# Designing a minibinder against the toxin RelE

The starting design is a helical minibinder of 71 residues that has no reliably predicted placement on its target, the bacterial addiction module toxin RelE. Every structure and outcome here is computed, and none rests on a binding measurement.

Target sequence: MDIVITEWALQSYLELRGREFTNEEYWKNIRPDVELLKDFPSNSKFELSNFWGPCKDKSQARVPNCYKMKWHNIGPGRVQLRLLVVFSDDMAYLCQAYVKRDEKVDKRQIAKIKIRAKLIERGQVEIRGRLK

Starting binder sequence: MSFYEEARKALEEILEIAEEKKRKGENSAAEDVIFAAKEYLAEVEKLGGGFTESEKRRRRAVIEILREELQ

Modelled complex:
Amino acid sequence: MDIVITEWALQSYLELRGREFTNEEYWKNIRPDVELLKDFPSNSKFELSNFWGPCKDKSQARVPNCYKMKWHNIGPGRVQLRLLVVFSDDMAYLCQAYVKRDEKVDKRQIAKIKIRAKLIERGQVEIRGRLK
Amino acid sequence: MSFYEEARKALEEILEIAEEKKRKGENSAAEDVIFAAKEYLAEVEKLGGGFTESEKRRRRAVIEILREELQ
């Protein structure tokens, strides 16, 4: 499965790097986990709810094809990092990285991914590259 | 009217309608639309007026989607 980097994912990464996590933490702890999507769902980490799960809206309904990847205790602030992923046409679209400081932040991100998933379906997404 | 003014006006109207529907309990998606509209409005304000044609098209698509969610 190809891993697609959207403009949204690139921008969110640029906003977090150096502030919430170091370059070393990215290459050691974050990037290797993201690369597991190349063989999704074969890695057993995808069965762990502390690592991977569906995006759910306020009513606890699953948002179709939208998932979150999760990291705990990242960086000097020991933050909870999230990456939202949309599957479409056998591709994994990286859409938004963010720090979950409270449930209101999470709700805002879920509202955004619902719209972004529809934009992807309409071909209204700017692609910045693929993870190699 | 500039695209900046068009987009800002449309998103503000969407936000107003969504806030009303949330208050009245008339649309289960209203809270999600409020969060999204606020986020896209902040993006429009940040850019000001430097929109490419593809950015305009994507922003109009967002506005269309948000209006559909409120129906």

Each trial makes one or more substitutions in the reference, the best design so far, and is compared with it. Residues belong to the binder unless identified as the target's.

1. What happens when Glu64, in helix 3, is changed to Arg, reversing a charge that has no dependable partner on the target? The design ranks about the same. Its placement remains uncertain, so there are no contacts to interpret, and the starting design stays the reference.

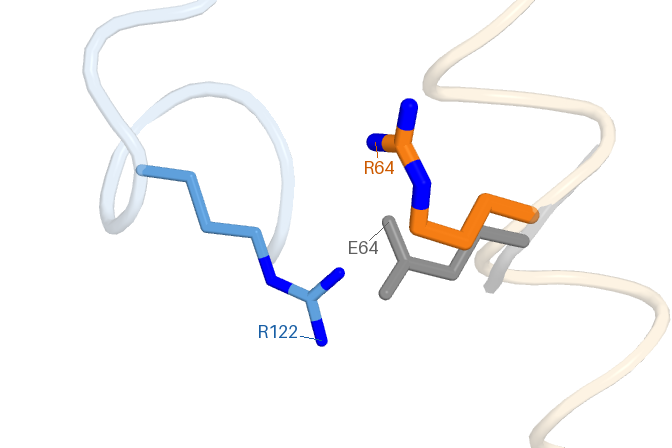
Glu64 to Arg is shown near target Arg122, with the old side chain gray, the new one orange and target residues blue, as in all close-ups. Dashes in these pictures mark polar contacts in a single prediction; the text follows the consensus of the predictions, so the two can differ.

2. Ile65, also in helix 3, likewise has no established contacts. How does Ile65 to Trp fare? The variant is a poorer predicted binder and is dropped. It still lacks a settled position on the target. The bulky indole ring may be hard to accommodate, but no contacts are available to support that idea.

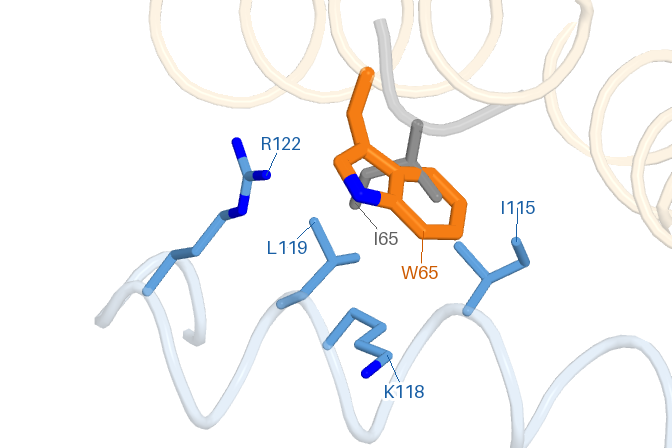
Ile65 to Trp is shown with target Ile115, Lys118, Leu119 and Arg122.

3. What follows from Ala36 to Ile, which enlarges a helix 2 side chain with no defined partner? The design ranks far better and becomes the reference. The binder now has a confident placement, with Ile36 against target Ala111, Lys112 and Ile115. The branched hydrocarbon probably provides an anchor, reaching a nonpolar patch that includes the carbon chain of the lysine.

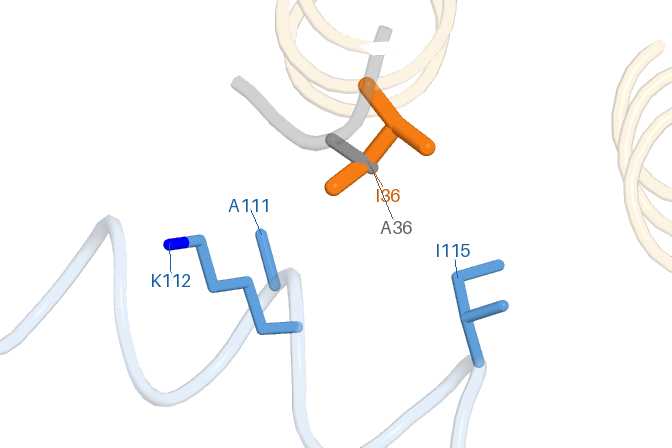
Ala36 to Ile is shown with target Ala111, Lys112 and Ile115.

4. Val62, in helix 3, rests against target Ile115 and Leu119. What does Val62 to Ala do? It is predicted to stabilize the complex greatly and is carried forward. Ala62 keeps the contact with target Leu119, while Leu66 now meets target Ile115 and the backbone of Arg58 hydrogen-bonds to target Gln124. A smaller side chain seems to let the helix settle so that its other residues engage.

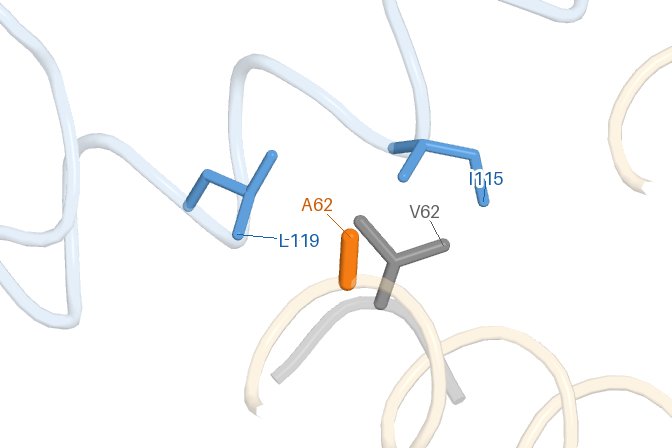
Val62 to Ala is shown with target Ile115 and Leu119.

5. With Ala62 lying against target Leu119, what is the effect of Ala62 to Gln? The calculation disfavors it, and alanine stays. Gln62 still touches target Leu119, and Glu64 gains a salt bridge to target Arg122, but Leu66 loses target Ile115 and Arg58 no longer lies against target Glu126. Since both valine and glutamine fall behind alanine, space here is probably limited.

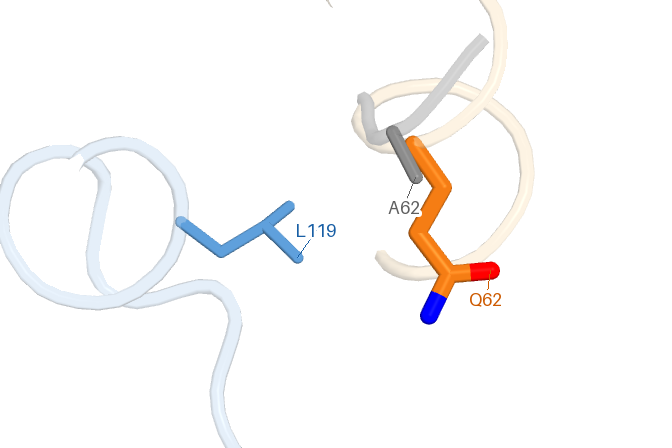
Ala62 to Gln is shown with target Leu119.

6. How do Arg57 to Lys, Ala61 to Ile, Ile65 to Val and Glu69 to Asn act together? In the reference, Arg57 grazes target Gln124 and Ala61 rests on it. Ile65 sits among target Ile115, Lys118, Leu119 and Arg122, while Glu69 touches target Ile115 and forms a salt bridge with target Lys118. The combination ranks far worse and is discarded. The binder's placement becomes uncertain again. Crowding at position 61 or reduced packing at 65 could contribute, but no substitution can be singled out.

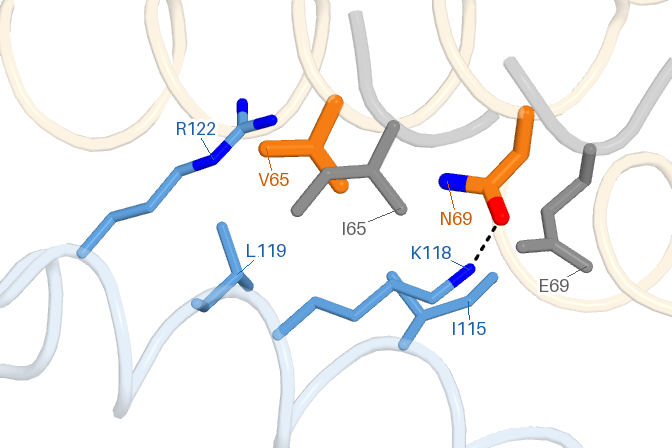
Ile65 to Val and Glu69 to Asn are shown with target Ile115, Lys118, Leu119 and Arg122.

7. Arg58, in helix 3, lies along the target loop of Gln124, Val125 and Glu126, with a backbone hydrogen bond to the glutamine and a salt bridge to the glutamate. What comes of Arg58 to Ile? The result is a better predicted binder and the new reference. Ile58 covers the same loop residues, Arg57 gains a hydrogen bond to target Gln124, and Ile36 regains contact with target Ile115. These gains may outweigh both the lost salt bridge and a new approach of Glu55 to the similarly charged target Glu126.

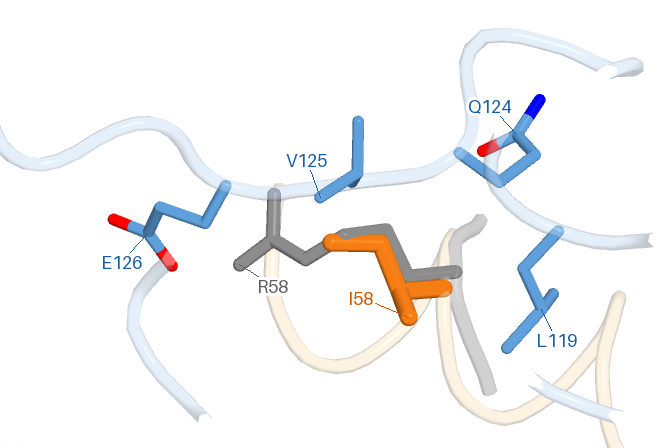
Arg58 to Ile is shown with target Leu119, Gln124, Val125 and Glu126.

8. What if Ile36 to Val, Ala42 to Lys, Leu47 to Ile and Ile58 to Arg are combined? Ile36 contacts target Ala111, Lys112 and Ile115, Ile58 lies on the target loop, and the other two have no consistent partners. The calculation shows no clear preference, so the reference stands. Val36 reaches the same patch, and Arg58 recovers its backbone hydrogen bond and salt bridge. Meanwhile, Glu39 loses a salt bridge to target Lys112, and Arg57 its hydrogen bond to target Gln124. Isoleucine's advantage at 58 may depend on its surroundings, or the other substitutions may compensate.

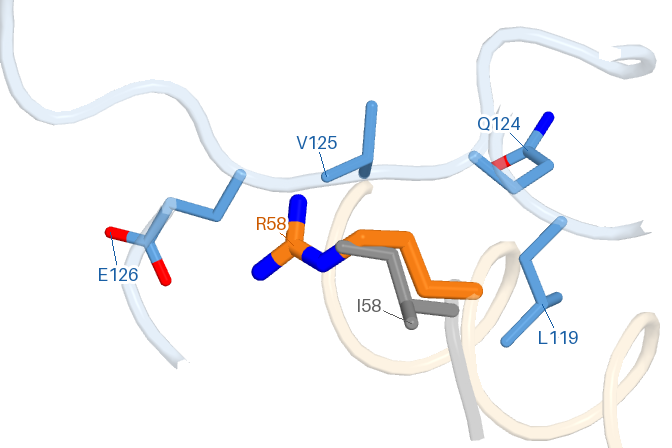
Ile58 to Arg is shown with target Leu119, Gln124, Val125 and Glu126.

9. How does the design respond to Ile36 to Leu, Tyr40 to Val, Ile58 to His and Glu69 to Tyr? Beforehand, the isoleucines occupy the target's nonpolar patch and loop, Tyr40 brushes target Ile115, and Glu69 pairs with target Lys118. The set is strongly disfavored by the calculation and is not kept. Leu36 and His58 retain their predecessors' partners, and His58 adds a hydrogen bond to the backbone of target Val125. Val40 makes no lasting contact, and Tyr69 leans on target Lys118 without a salt bridge. So much contact survives that the size of the loss is not readily explained.

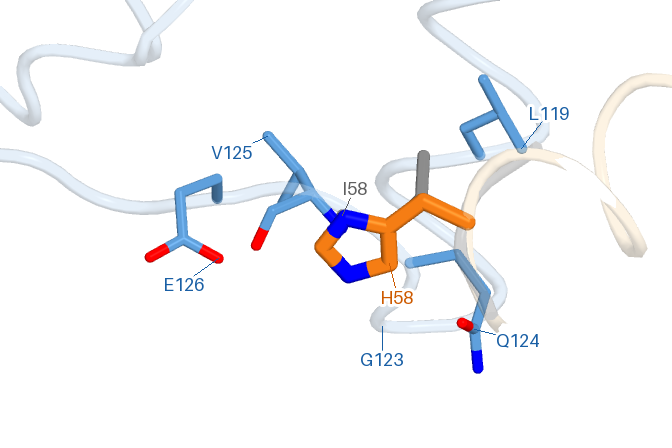
Ile58 to His is shown with target Leu119 and the target loop from Gly123 to Glu126.

10. Glu39 and Glu69 form salt bridges with target Lys112 and Lys118 respectively, Arg57 hydrogen-bonds to target Gln124, and Ile58 lies on the target loop. What results from Glu39 to Asp, Arg57 to Ile, Ile58 to Pro and Glu69 to Arg? This is a far poorer predicted binder, and the reference is retained. No reliable placement remains. Proline may distort helix 3, and Arg69 may repel target Lys118, although the trial cannot separate these effects.

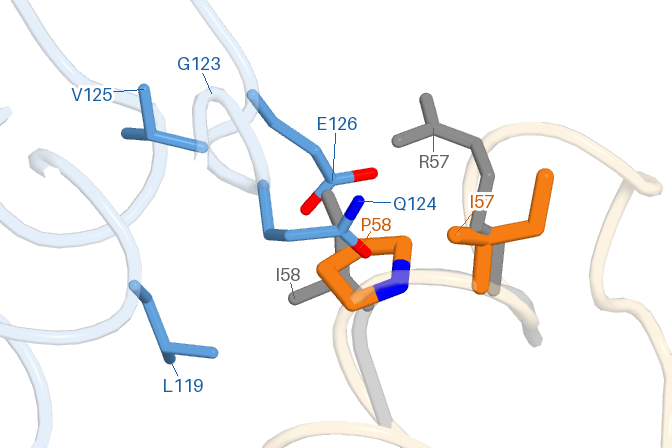
Ile58 to Pro and Arg57 to Ile are shown with target Leu119 and the target loop from Gly123 to Glu126.

11. Ser28, in helix 2, only just reaches target Lys58. How does Ser28 to Asn compare? The ranking is essentially unchanged, and serine stays. Asn28 makes the same glancing contact, as might be expected from exchanging small polar residues at the rim of an interface.

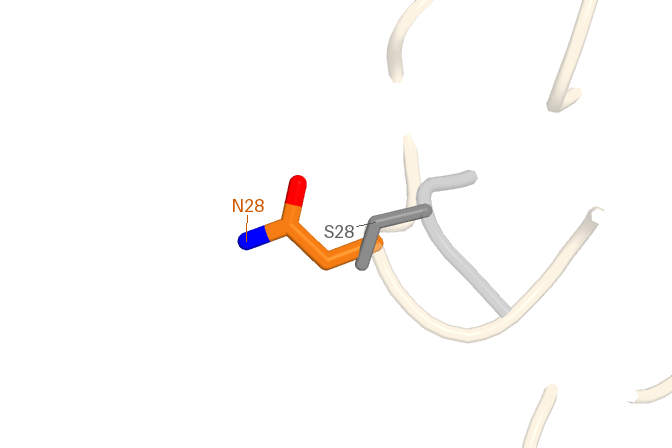
Ser28 to Asn is shown with no target residue close enough to be drawn.

12. What is the joint effect of Glu26 to Pro, Ser28 to Asn, Glu55 to Gln and Arg59 to Tyr? Glu26, in a loop, and Arg59, in helix 3, have no regular target partners. Ser28 skims target Lys58, and Glu55 sits near the negative charge of target Glu126. Together the substitutions are predicted to stabilize the complex, and all four enter the reference. Asn28 now rests against target Lys58, Gln55 lightly touches target Glu126, and Glu39 lies along target Lys112, although Arg57 lets go of target Gln124. Pro26 and Tyr59 make no persistent target contact. Relief of charge repulsion or a stiffer loop could be responsible, whereas Asn28 alone makes little difference in trial 11.

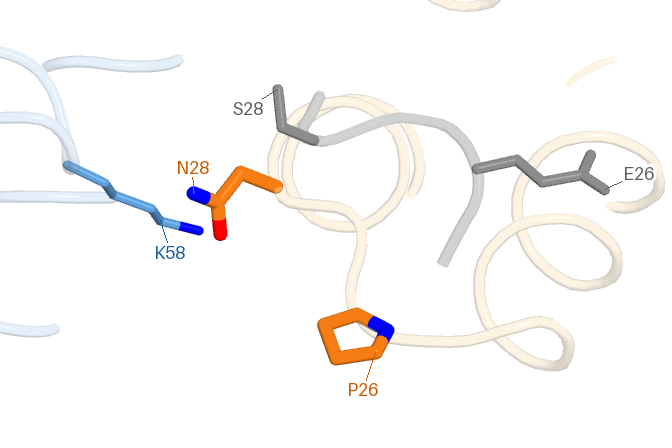
Ser28 to Asn and Glu26 to Pro are shown with target Lys58.

13. Glu69 pairs with the positive charge of target Lys118. Where does Glu69 to Ile leave the design? It ranks about level with the reference, which keeps glutamate. Ile69 grazes target Ile115, and Ser54 gains contact with target Glu126. The salt bridge appears dispensable, perhaps because water competes for charged groups or the new contacts offset its loss.

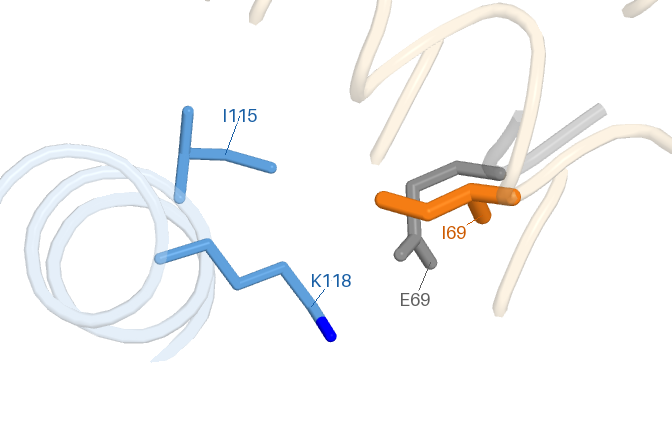
Glu69 to Ile is shown with target Ile115 and Lys118.

14. What does Glu64 to Gln do at a position that makes only faint contact with target Arg122? Predicted binding is about the same, and the substitution is not adopted. Gln64 touches that arginine just as lightly, suggesting that the charge at 64 contributes little.

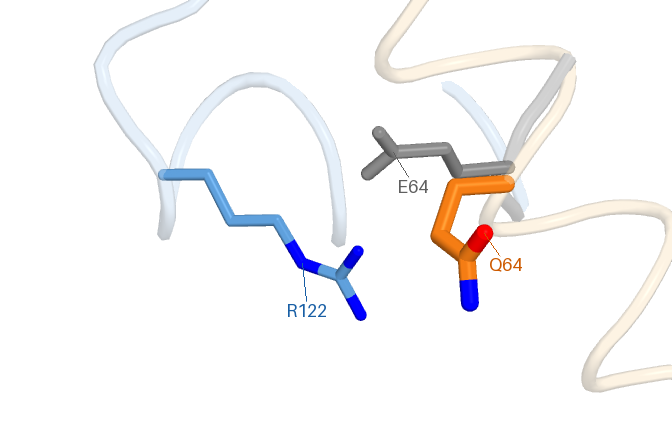
Glu64 to Gln is shown with target Arg122.

15. Ile65 nestles among target Ile115, Lys118, Leu119 and Arg122. How does Ile65 to Met turn out? It is predicted to destabilize the complex severely, so isoleucine remains. Met65 touches the same residues and Ser54 picks up target Glu126, but Ile36 loses target Ile115 and Glu68 loses its salt bridge to target Arg122. The longer, more flexible methionine probably seats the binder differently, even though it too is hydrophobic.

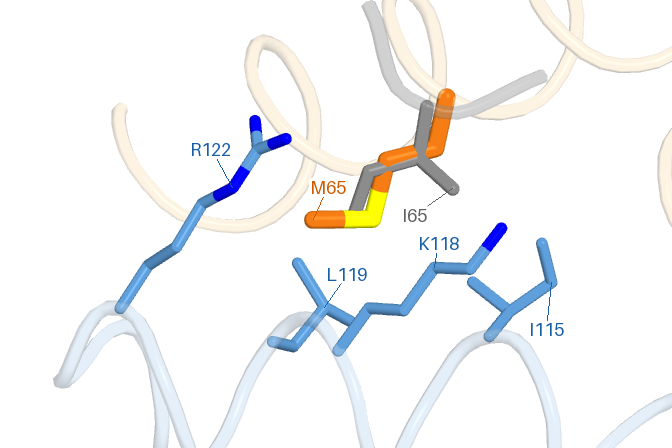
Ile65 to Met is shown with target Ile115, Lys118, Leu119 and Arg122.

16. Glu39, in helix 2, both lies against target Lys112 and forms a salt bridge with it. What happens with Glu39 to Tyr? The calculation neither favors nor disfavors it, leaving the reference in place. Tyr39 stays against the lysine and hydrogen-bonds to target Arg116, possibly trading one polar interaction for another.

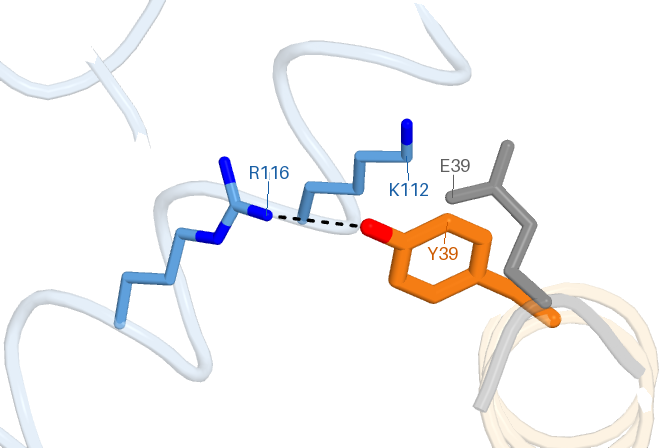
Glu39 to Tyr is shown with target Lys112 and Arg116.

17. Starting from the same pairing with target Lys112, what does Glu39 to Met bring? The design ranks much as the reference does and is not carried forward. Met39 rests on the lysine without any polar bond. Since glutamate, tyrosine and methionine perform alike, contact along the lysine side chain may matter more than charge.

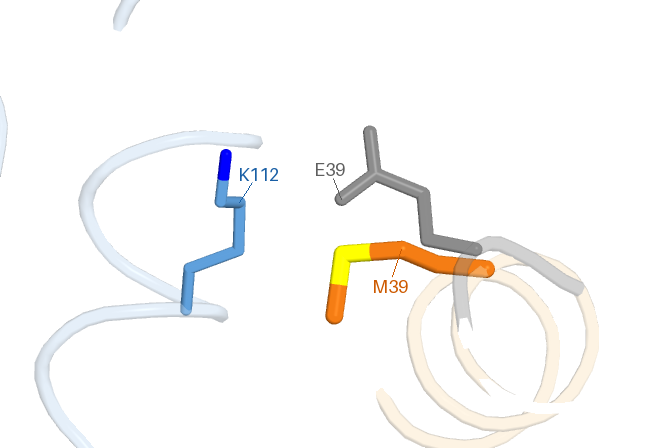
Glu39 to Met is shown with target Lys112.

The best design overall is the one from trial 12, which ranks far better than the start and has a confidently predicted interface. It carries Glu26 to Pro, Ser28 to Asn, Ala36 to Ile, Glu55 to Gln, Arg58 to Ile, Arg59 to Tyr and Val62 to Ala.

Final binder sequence: MSFYEEARKALEEILEIAEEKKRKGPNNAAEDVIFIAKEYLAEVEKLGGGFTESQKRIYRAAIEILREELQ

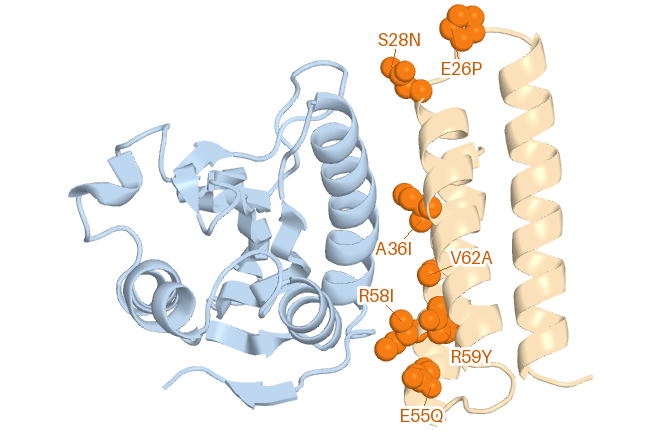
The final complex is shown with the target pale blue, the binder pale orange and side chains that differ from the start as orange spheres.

The predictions favor a binder that fits nonpolar side chains closely to the target helix bearing Ala111, Ile115 and Leu119. Position 36 is best served by a branched hydrophobic residue, with isoleucine supported directly and valine tolerated in one combination. Position 62 favors the small alanine, which appears to let Leu66 reach the target, and position 65 favors isoleucine. Against the target loop from Gln124 to Glu126, Ile58 is preferred to arginine in a direct comparison, with Ala61 alongside it.

Around this core, Phe35 lies against target Arg108 and Lys112, and acidic residues meet the target's positive charges. Glu31 and Asp32 pair with target Lys58, Glu39 with target Lys112, Glu68 with target Arg122, and Glu69 with target Lys118. The charges at 39 and 69 can each be replaced with little predicted effect, while the other pairs are untested. A neutral residue at 55, near target Glu126, may help, though it is tried only in combination.

The calculation disfavors valine or glutamine at 62 and methionine or tryptophan at 65. Extra bulk at 61, proline at 58 and a positive charge at 69 are also suspect, but each appears only within a disfavored group of substitutions. At the core of this interface, the predictions favor matching side-chain size and shape over simply adding hydrophobic bulk.